Editing a nanobody against the Cardinium nucleoid-associated protein DK880_00554

The site on DK880_00554, a nucleoid-associated protein from Cardinium, mixes nonpolar helical surface with acidic side chains and a loop of glycine and alanine. A binder has to cover the greasy parts without burying charges or backbone groups unpaired. All structures and changes in binding here are computed, and none is measured.

Target sequence: MDITKLFGQMDQFRKKMETLQQQMGQLVLTKEAGAGLVKVTVNGNKQLTAVTIDESLFQTKDKKIIEELIIGATNLALTEIEEKIQTAIQNSTMEA

Starting nanobody: QVQLVESGGGLVQPGGSLRLSCVDSRSISDVRLMNWYRQAPGKERELVAALHGDGSTIYADSVKGRFTISRDNAKNTVYLQMRDLKPEDTAVYYCNLWRLSEIGRDPWGQGTQVTVSS

Computed backbone of the complex, before any changes:
Amino acid sequence: MDITKLFGQMDQFRKKMETLQQQMGQLVLTKEAGAGLVKVTVNGNKQLTAVTIDESLFQTKDKKIIEELIIGATNLALTEIEEKIQTAIQNSTMEA
Amino acid sequence: QVQLVESGGGLVQPGGSLRLSCVDSRSISDVRLMNWYRQAPGKERELVAALHGDGSTIYADSVKGRFTISRDNAKNTVYLQMRDLKPEDTAVYYCNLWRLSEIGRDPWGQGTQVTVSS
Repeated sequence: MDITKLFGQMDQFRKKMETLQQQMGQLVLTKEAGAGLVKVTVNGNKQLTAVTIDESLFQTKDKKIIEELIIGATNLALTEIEEKIQTAIQNSTMEA
Repeated sequence: QVQLVESGGGLVQPGGSLRLSCVDSRSISDVRLMNWYRQAPGKERELVAALHGDGSTIYADSVKGRFTISRDNAKNTVYLQMRDLKPEDTAVYYCNLWRLSEIGRDPWGQGTQVTVSS
């Protein structure tokens, strides 16, 4: 096996992986709970980048509803970004 | 299929009362947040009232003291009692029941029209 050819194949693979990571960083979605009372934004690296809480929720002294809405919106966002990640990976491999 | 059905809307004179109902085909005992929203022509949908499973309530400032949200778990029903209705309350009213156990599904009903006009 030609070692130079092997290193060329490894470099191509590394560049492909870097492209996929760049694409993941650009994937963004926002999901909500309570029909918009809490919104959570996540990126393709599964990092939460924003949480928005409707001002009406501060009328109550019961913070449990806010906590539950954050949990619900976060879990939905993580589930759906996983689907976006899989689609983006699938599209990148099909372009080859 | 799971369905929410809103009812109790209609035409009413200013100062009148209506009681809206939201019936779910499933038990509502595990619902964490029960909401009523409304959408007037040309306006965005807005929260009117919310009832948390622990009993705390949230009301829009425009309806405080006039509207009361409640539930009857035995009937799988959430209510919005509306009193002292005003023309600005005219809208389609929507119920939404939010459950932590459902991944991302906040079911919406078809809405019920409330019209306040002399």

Numbering is sequential along each chain, with no antibody scheme. Edits are always to the binder, and each round is compared with the reference, the best design so far. Initially, binder R32 forms a salt bridge with target E68, binder L33 and W98 cover target L69, and binder Y37 and D106 hydrogen bond to the backbone of the target's G34–A35 loop.

Round 1 changes I to T at position 58, N to L at 96 and I to L at 103. The predicted effect is neutral, and the reference stays. In CDR2, the smaller T58 keeps target S56 but loses L57. In CDR3, L96 sits closer against target G34, while L103 only grazes target L76. Small gains and losses may cancel.

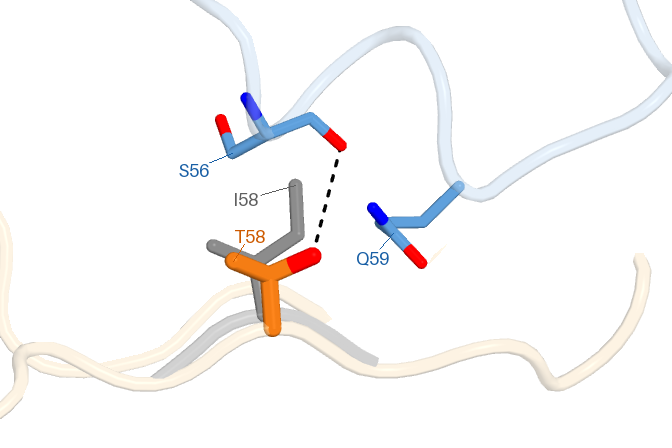
I to T at 58 near target S56 and Q59, with the old binder laid onto the new pose, the old side chain gray, the new one orange and target residues blue. In every panel, a dashed line is a polar contact in that particular model; the text goes by what most predictions agree on, which may be fewer bonds.

Round 2 changes R to N at position 32 and I to L at 58. The predicted effect is positive, and this becomes the reference. In CDR1, N32 replaces the salt bridge to target E68 with a hydrogen bond and close contact. L58 meets target S56 and L57 more loosely, while binder S56 gains a hydrogen bond to target D62. A short amide may fit more snugly, but neither edit is isolated.

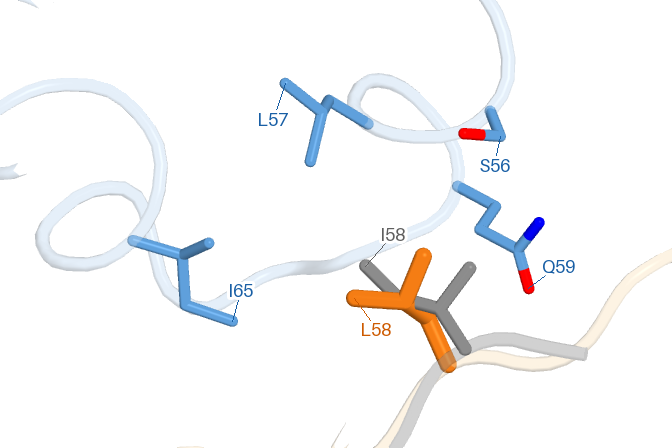
I to L at 58, with target S56, L57, Q59 and I65.

Round 3 changes N to R at position 32 and D to S at 54. The result is predicted to be level with the reference, which stands. R32 restores the salt bridge, and S54 turns a like-charge encounter with target D62 into a hydrogen bond. Both look favorable, but binder W98 and I103 lose target G72, perhaps offsetting them.

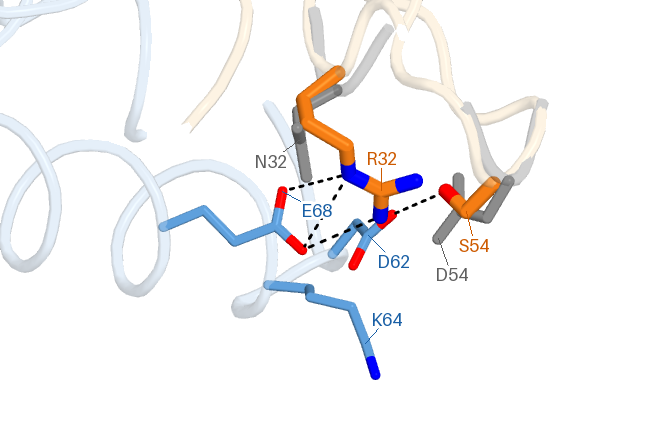
N to R at 32 and D to S at 54, with target D62, K64 and E68.

Round 4 changes N to R at position 32 and W to F at 98. The predicted effect is strongly negative, and both are dropped. In the reference, N32 bonds to target E68 and CDR3's W98 spans target A33, G34, E68, L69 and G72. The variant has no reliable pose, so contacts cannot show the cause.

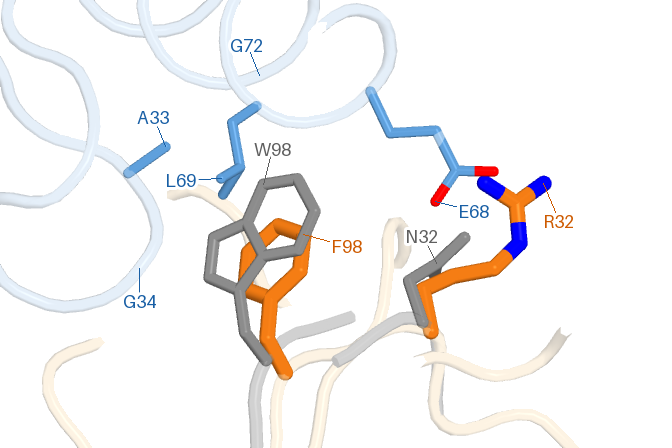
W to F at 98 and N to R at 32, laid onto the earlier pose, with target A33, G34, E68, L69 and G72.

Round 5 changes I to P at position 103. This single edit has a positive predicted effect and is carried forward. I103 lay against target G72 and L76, whereas proline only brushes them, and binder N96 gains target A35. With less direct contact at 103, the benefit may come from proline restraining CDR3 in a suitable shape.

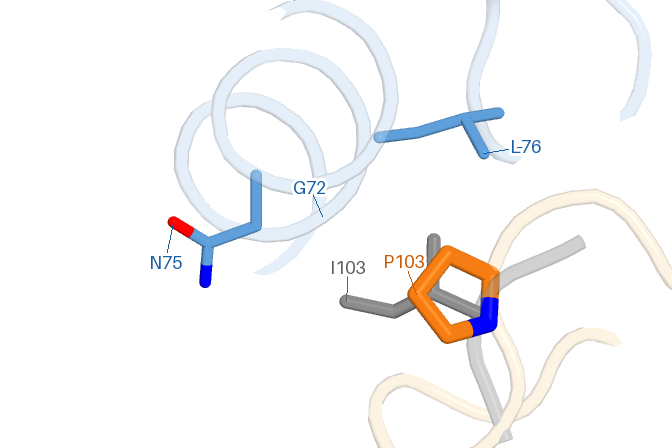
I to P at 103, with target G72, N75 and L76.

Round 6 changes N to L at position 32 and L to Q at 58. The predicted effect is negative by a wide margin, so the reference holds. No dependable pose emerges. Leucine cannot make N32's hydrogen bond to target E68, and glutamine brings an amide where L58 rested against target L57, Q59 and T60. Either could be costly.

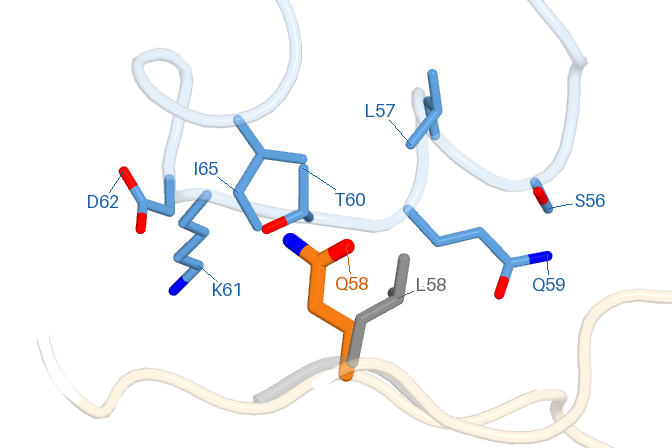
L to Q at 58, laid onto the earlier pose, with target L57, Q59, T60 and their neighbors.

Round 7 changes S to G at position 56 and L to R at 100. A large negative effect is predicted, and neither is kept. Glycine gives up binder S56's hydrogen bond to target D62. In CDR3, R100 forms a salt bridge with target E68 but loses L100's nonpolar contact with I71. The new charge pair apparently cannot repay these losses.

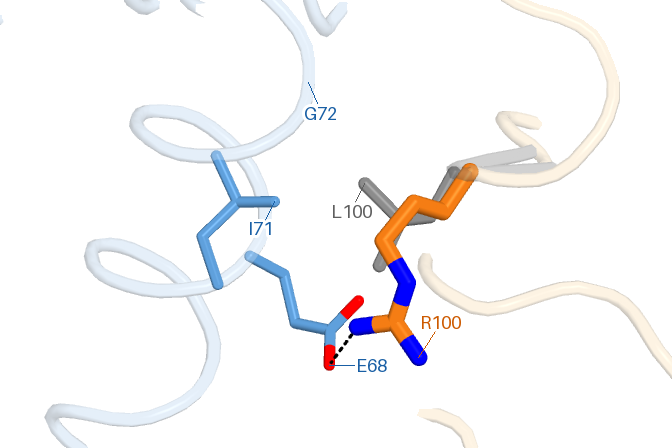
L to R at 100, with target E68, I71 and G72.

Round 8 changes H to I at position 52, D to S at 54 and W to F at 98. The predicted effect is essentially nil, leaving the reference in place. In CDR2, H52 touched target K64 and I65 and hydrogen bonded to E68, while I52 lies against T60, D62 and I65. S54 bonds to target D62 as binder S56 lets go. F98 keeps target A33, E68 and L69 but loses G34 and G72.

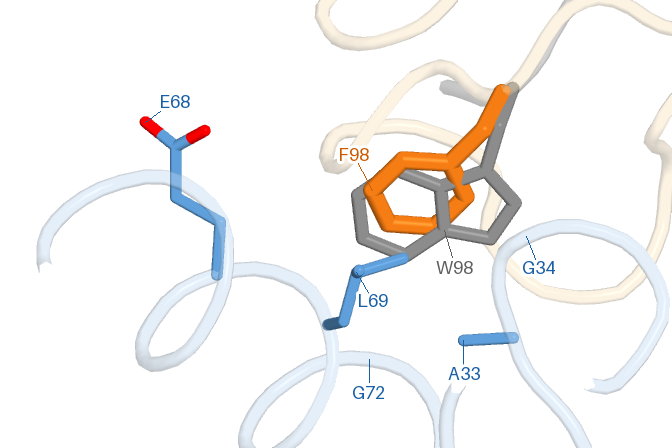
W to F at 98, with target A33, G34, E68, L69 and G72.

Round 9 changes N to R at position 32, H to F at 52 and R to S at 105. Here the predicted effect is sharply negative, and the edits are discarded. R32 forms salt bridges with target D62 and E68. F52 gives up histidine's bond to E68 and lies against target L57, T60 and I65. Position 105 makes no steady contact either way. Binder Y37 and S56 lose hydrogen bonds to target G34 and D62, suggesting that the larger side chains shift the binder.

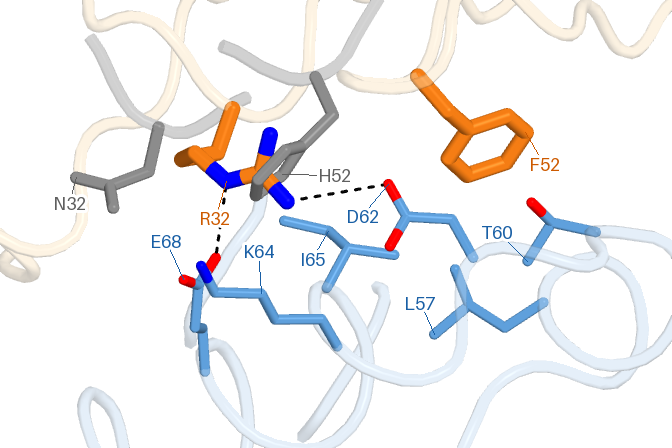
H to F at 52 and N to R at 32, with target L57, T60, D62, K64, I65 and E68.

Round 10 changes H to I at position 52, L to I at 58 and W to F at 98. The predicted effect is positive, making this the reference. I52 trades the bond to target E68 for nonpolar contact with T60 and I65, I58 covers target S56, L57 and Q59, and F98 keeps all of tryptophan's partners except G34. Binder N35 replaces Y37 in bonding to the G34 backbone, and framework R45 gains a salt bridge with target E32. Round 8 also had I52 and F98, so the gain seems to depend on their pairing with I58, D54 or both.

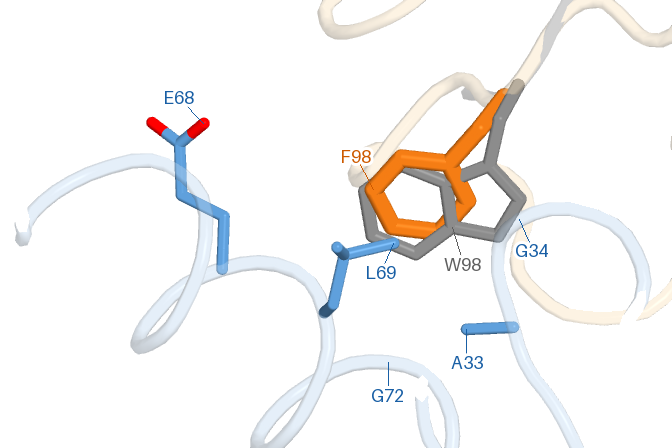
W to F at 98, with target A33, G34, E68, L69 and G72.

Round 11 changes I to N at position 58. On its own, this has a strongly negative predicted effect and is rejected. The binder can no longer be placed with confidence. The surface around target L57 probably needs some nonpolar cover, which isoleucine, leucine and even threonine's methyl group offer better than an amide.

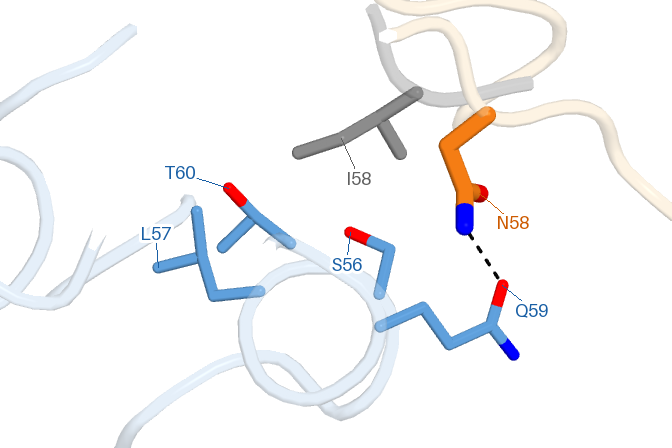
I to N at 58, with target S56, L57, Q59 and T60.

Round 12 changes P to L at position 103, G to L at 104 and D to R at 106. The predicted effect is heavily negative, and the reference is unchanged. P103 sat against target G72, while G104 and D106 only skimmed target L76 and G34. The new pose is uncertain, but replacing proline and glycine together may disturb the shape of CDR3.

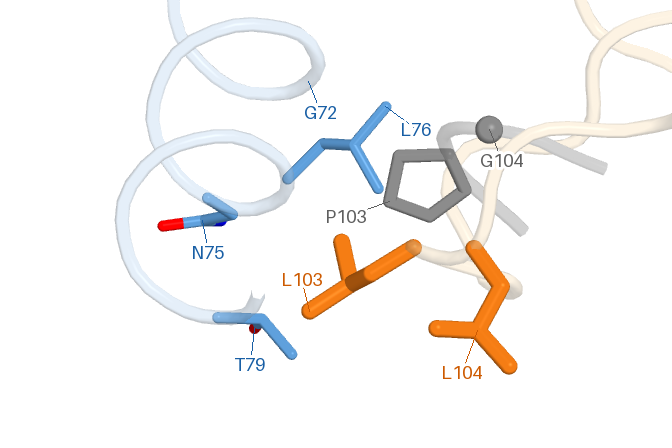
P to L at 103 and G to L at 104, with target G72, N75, L76 and T79.

Round 13 changes N to S at position 32, N to F at 35 and D to S at 106. These give a large negative predicted effect and are set aside. Without a credible pose, the explanation is tentative. Serine may fall short of target E68, and phenylalanine cannot make N35's hydrogen bond to the target G34 backbone. D106 had little contact to lose.

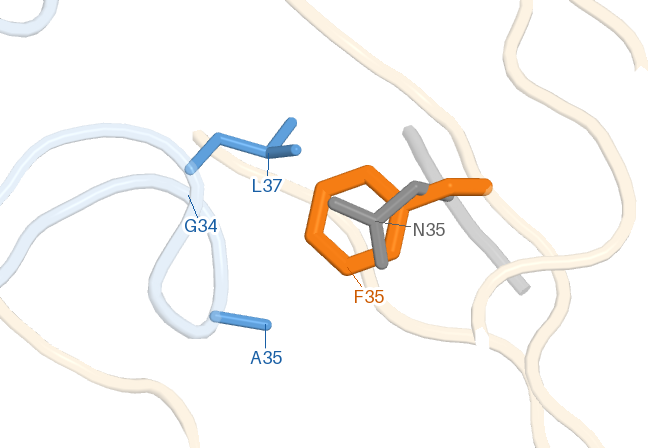
N to F at 35, with target G34, A35 and L37.

Round 14 changes N to R at position 32. The predicted effect is strongly negative, so asparagine stays. Arginine replaces the hydrogen bond to target E68 with salt bridges to D62 and E68, while binder N96 loses target G34. The contacts do not readily explain so large a drop. Arginine was tolerated in round 3, so its cost seems to depend on its neighbors.

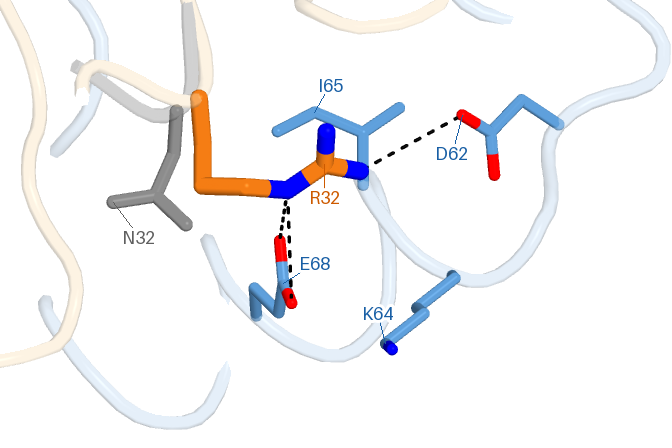
N to R at 32, with target D62, K64, I65 and E68.

Round 15 changes Y to N at position 59 and F to Y at 98. The predicted effect is negative and large, and the reference remains. Position 59 goes from a faint touch to a backbone hydrogen bond with target Q59. Y98 gains target G34 but loses E68 and G72, and binder R45 loses its salt bridge to target E32. The added hydroxyl may displace the ring, though this edit is not isolated.

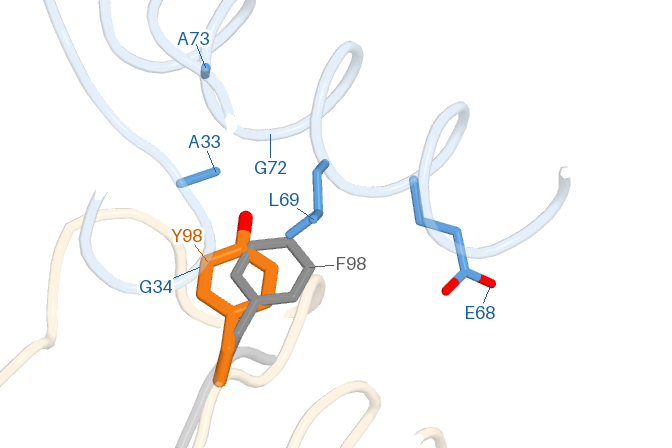
F to Y at 98, with target A33, G34, E68, L69, G72 and A73.

Round 16 changes N to F at position 35, D to N at 54 and F to Y at 98. A steeply negative effect is predicted, and none is kept. The pose is unresolved. N54 would ease repulsion with target D62, but F35 forfeits the bond to the target G34 backbone, and Y98 brings a hydroxyl toward target A33 and L69.

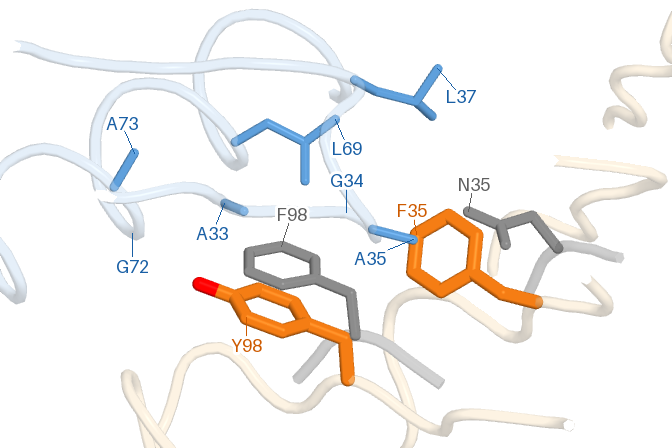
F to Y at 98 and N to F at 35, with target A33, G34, A35, L37, L69, G72 and A73.

The best design is that of round 10, with N32, I52, F98 and P103 as its net changes. Its predicted binding is far better than the start's, with moderate confidence in the modelled interface.

Final nanobody: QVQLVESGGGLVQPGGSLRLSCVDSRSISDVNLMNWYRQAPGKERELVAALIGDGSTIYADSVKGRFTISRDNAKNTVYLQMRDLKPEDTAVYYCNLFRLSEPGRDPWGQGTQVTVSS

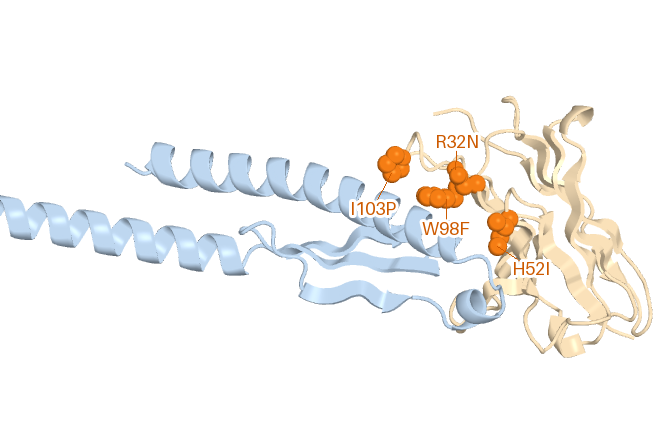
The final complex, with the target pale blue, the binder pale orange and side chains that differ from the start as orange spheres.

The predictions favor nonpolar binder side chains over the target's helices: isoleucine at 58 against L57, isoleucine at 52 against I65, phenylalanine at 98 over A33, L69 and G72, and leucine at 100 against I71. They also favor proline at 103, small amides at 32 and 35 for target E68 and the G34 backbone, and binder R45 beside target E32. In this design they argue against asparagine at 58 and arginine at 32 and, from combined edits only, against phenylalanine at 35 and tyrosine at 98. Although the site is acidic, no variant that adds a salt bridge through a new arginine is predicted to improve binding.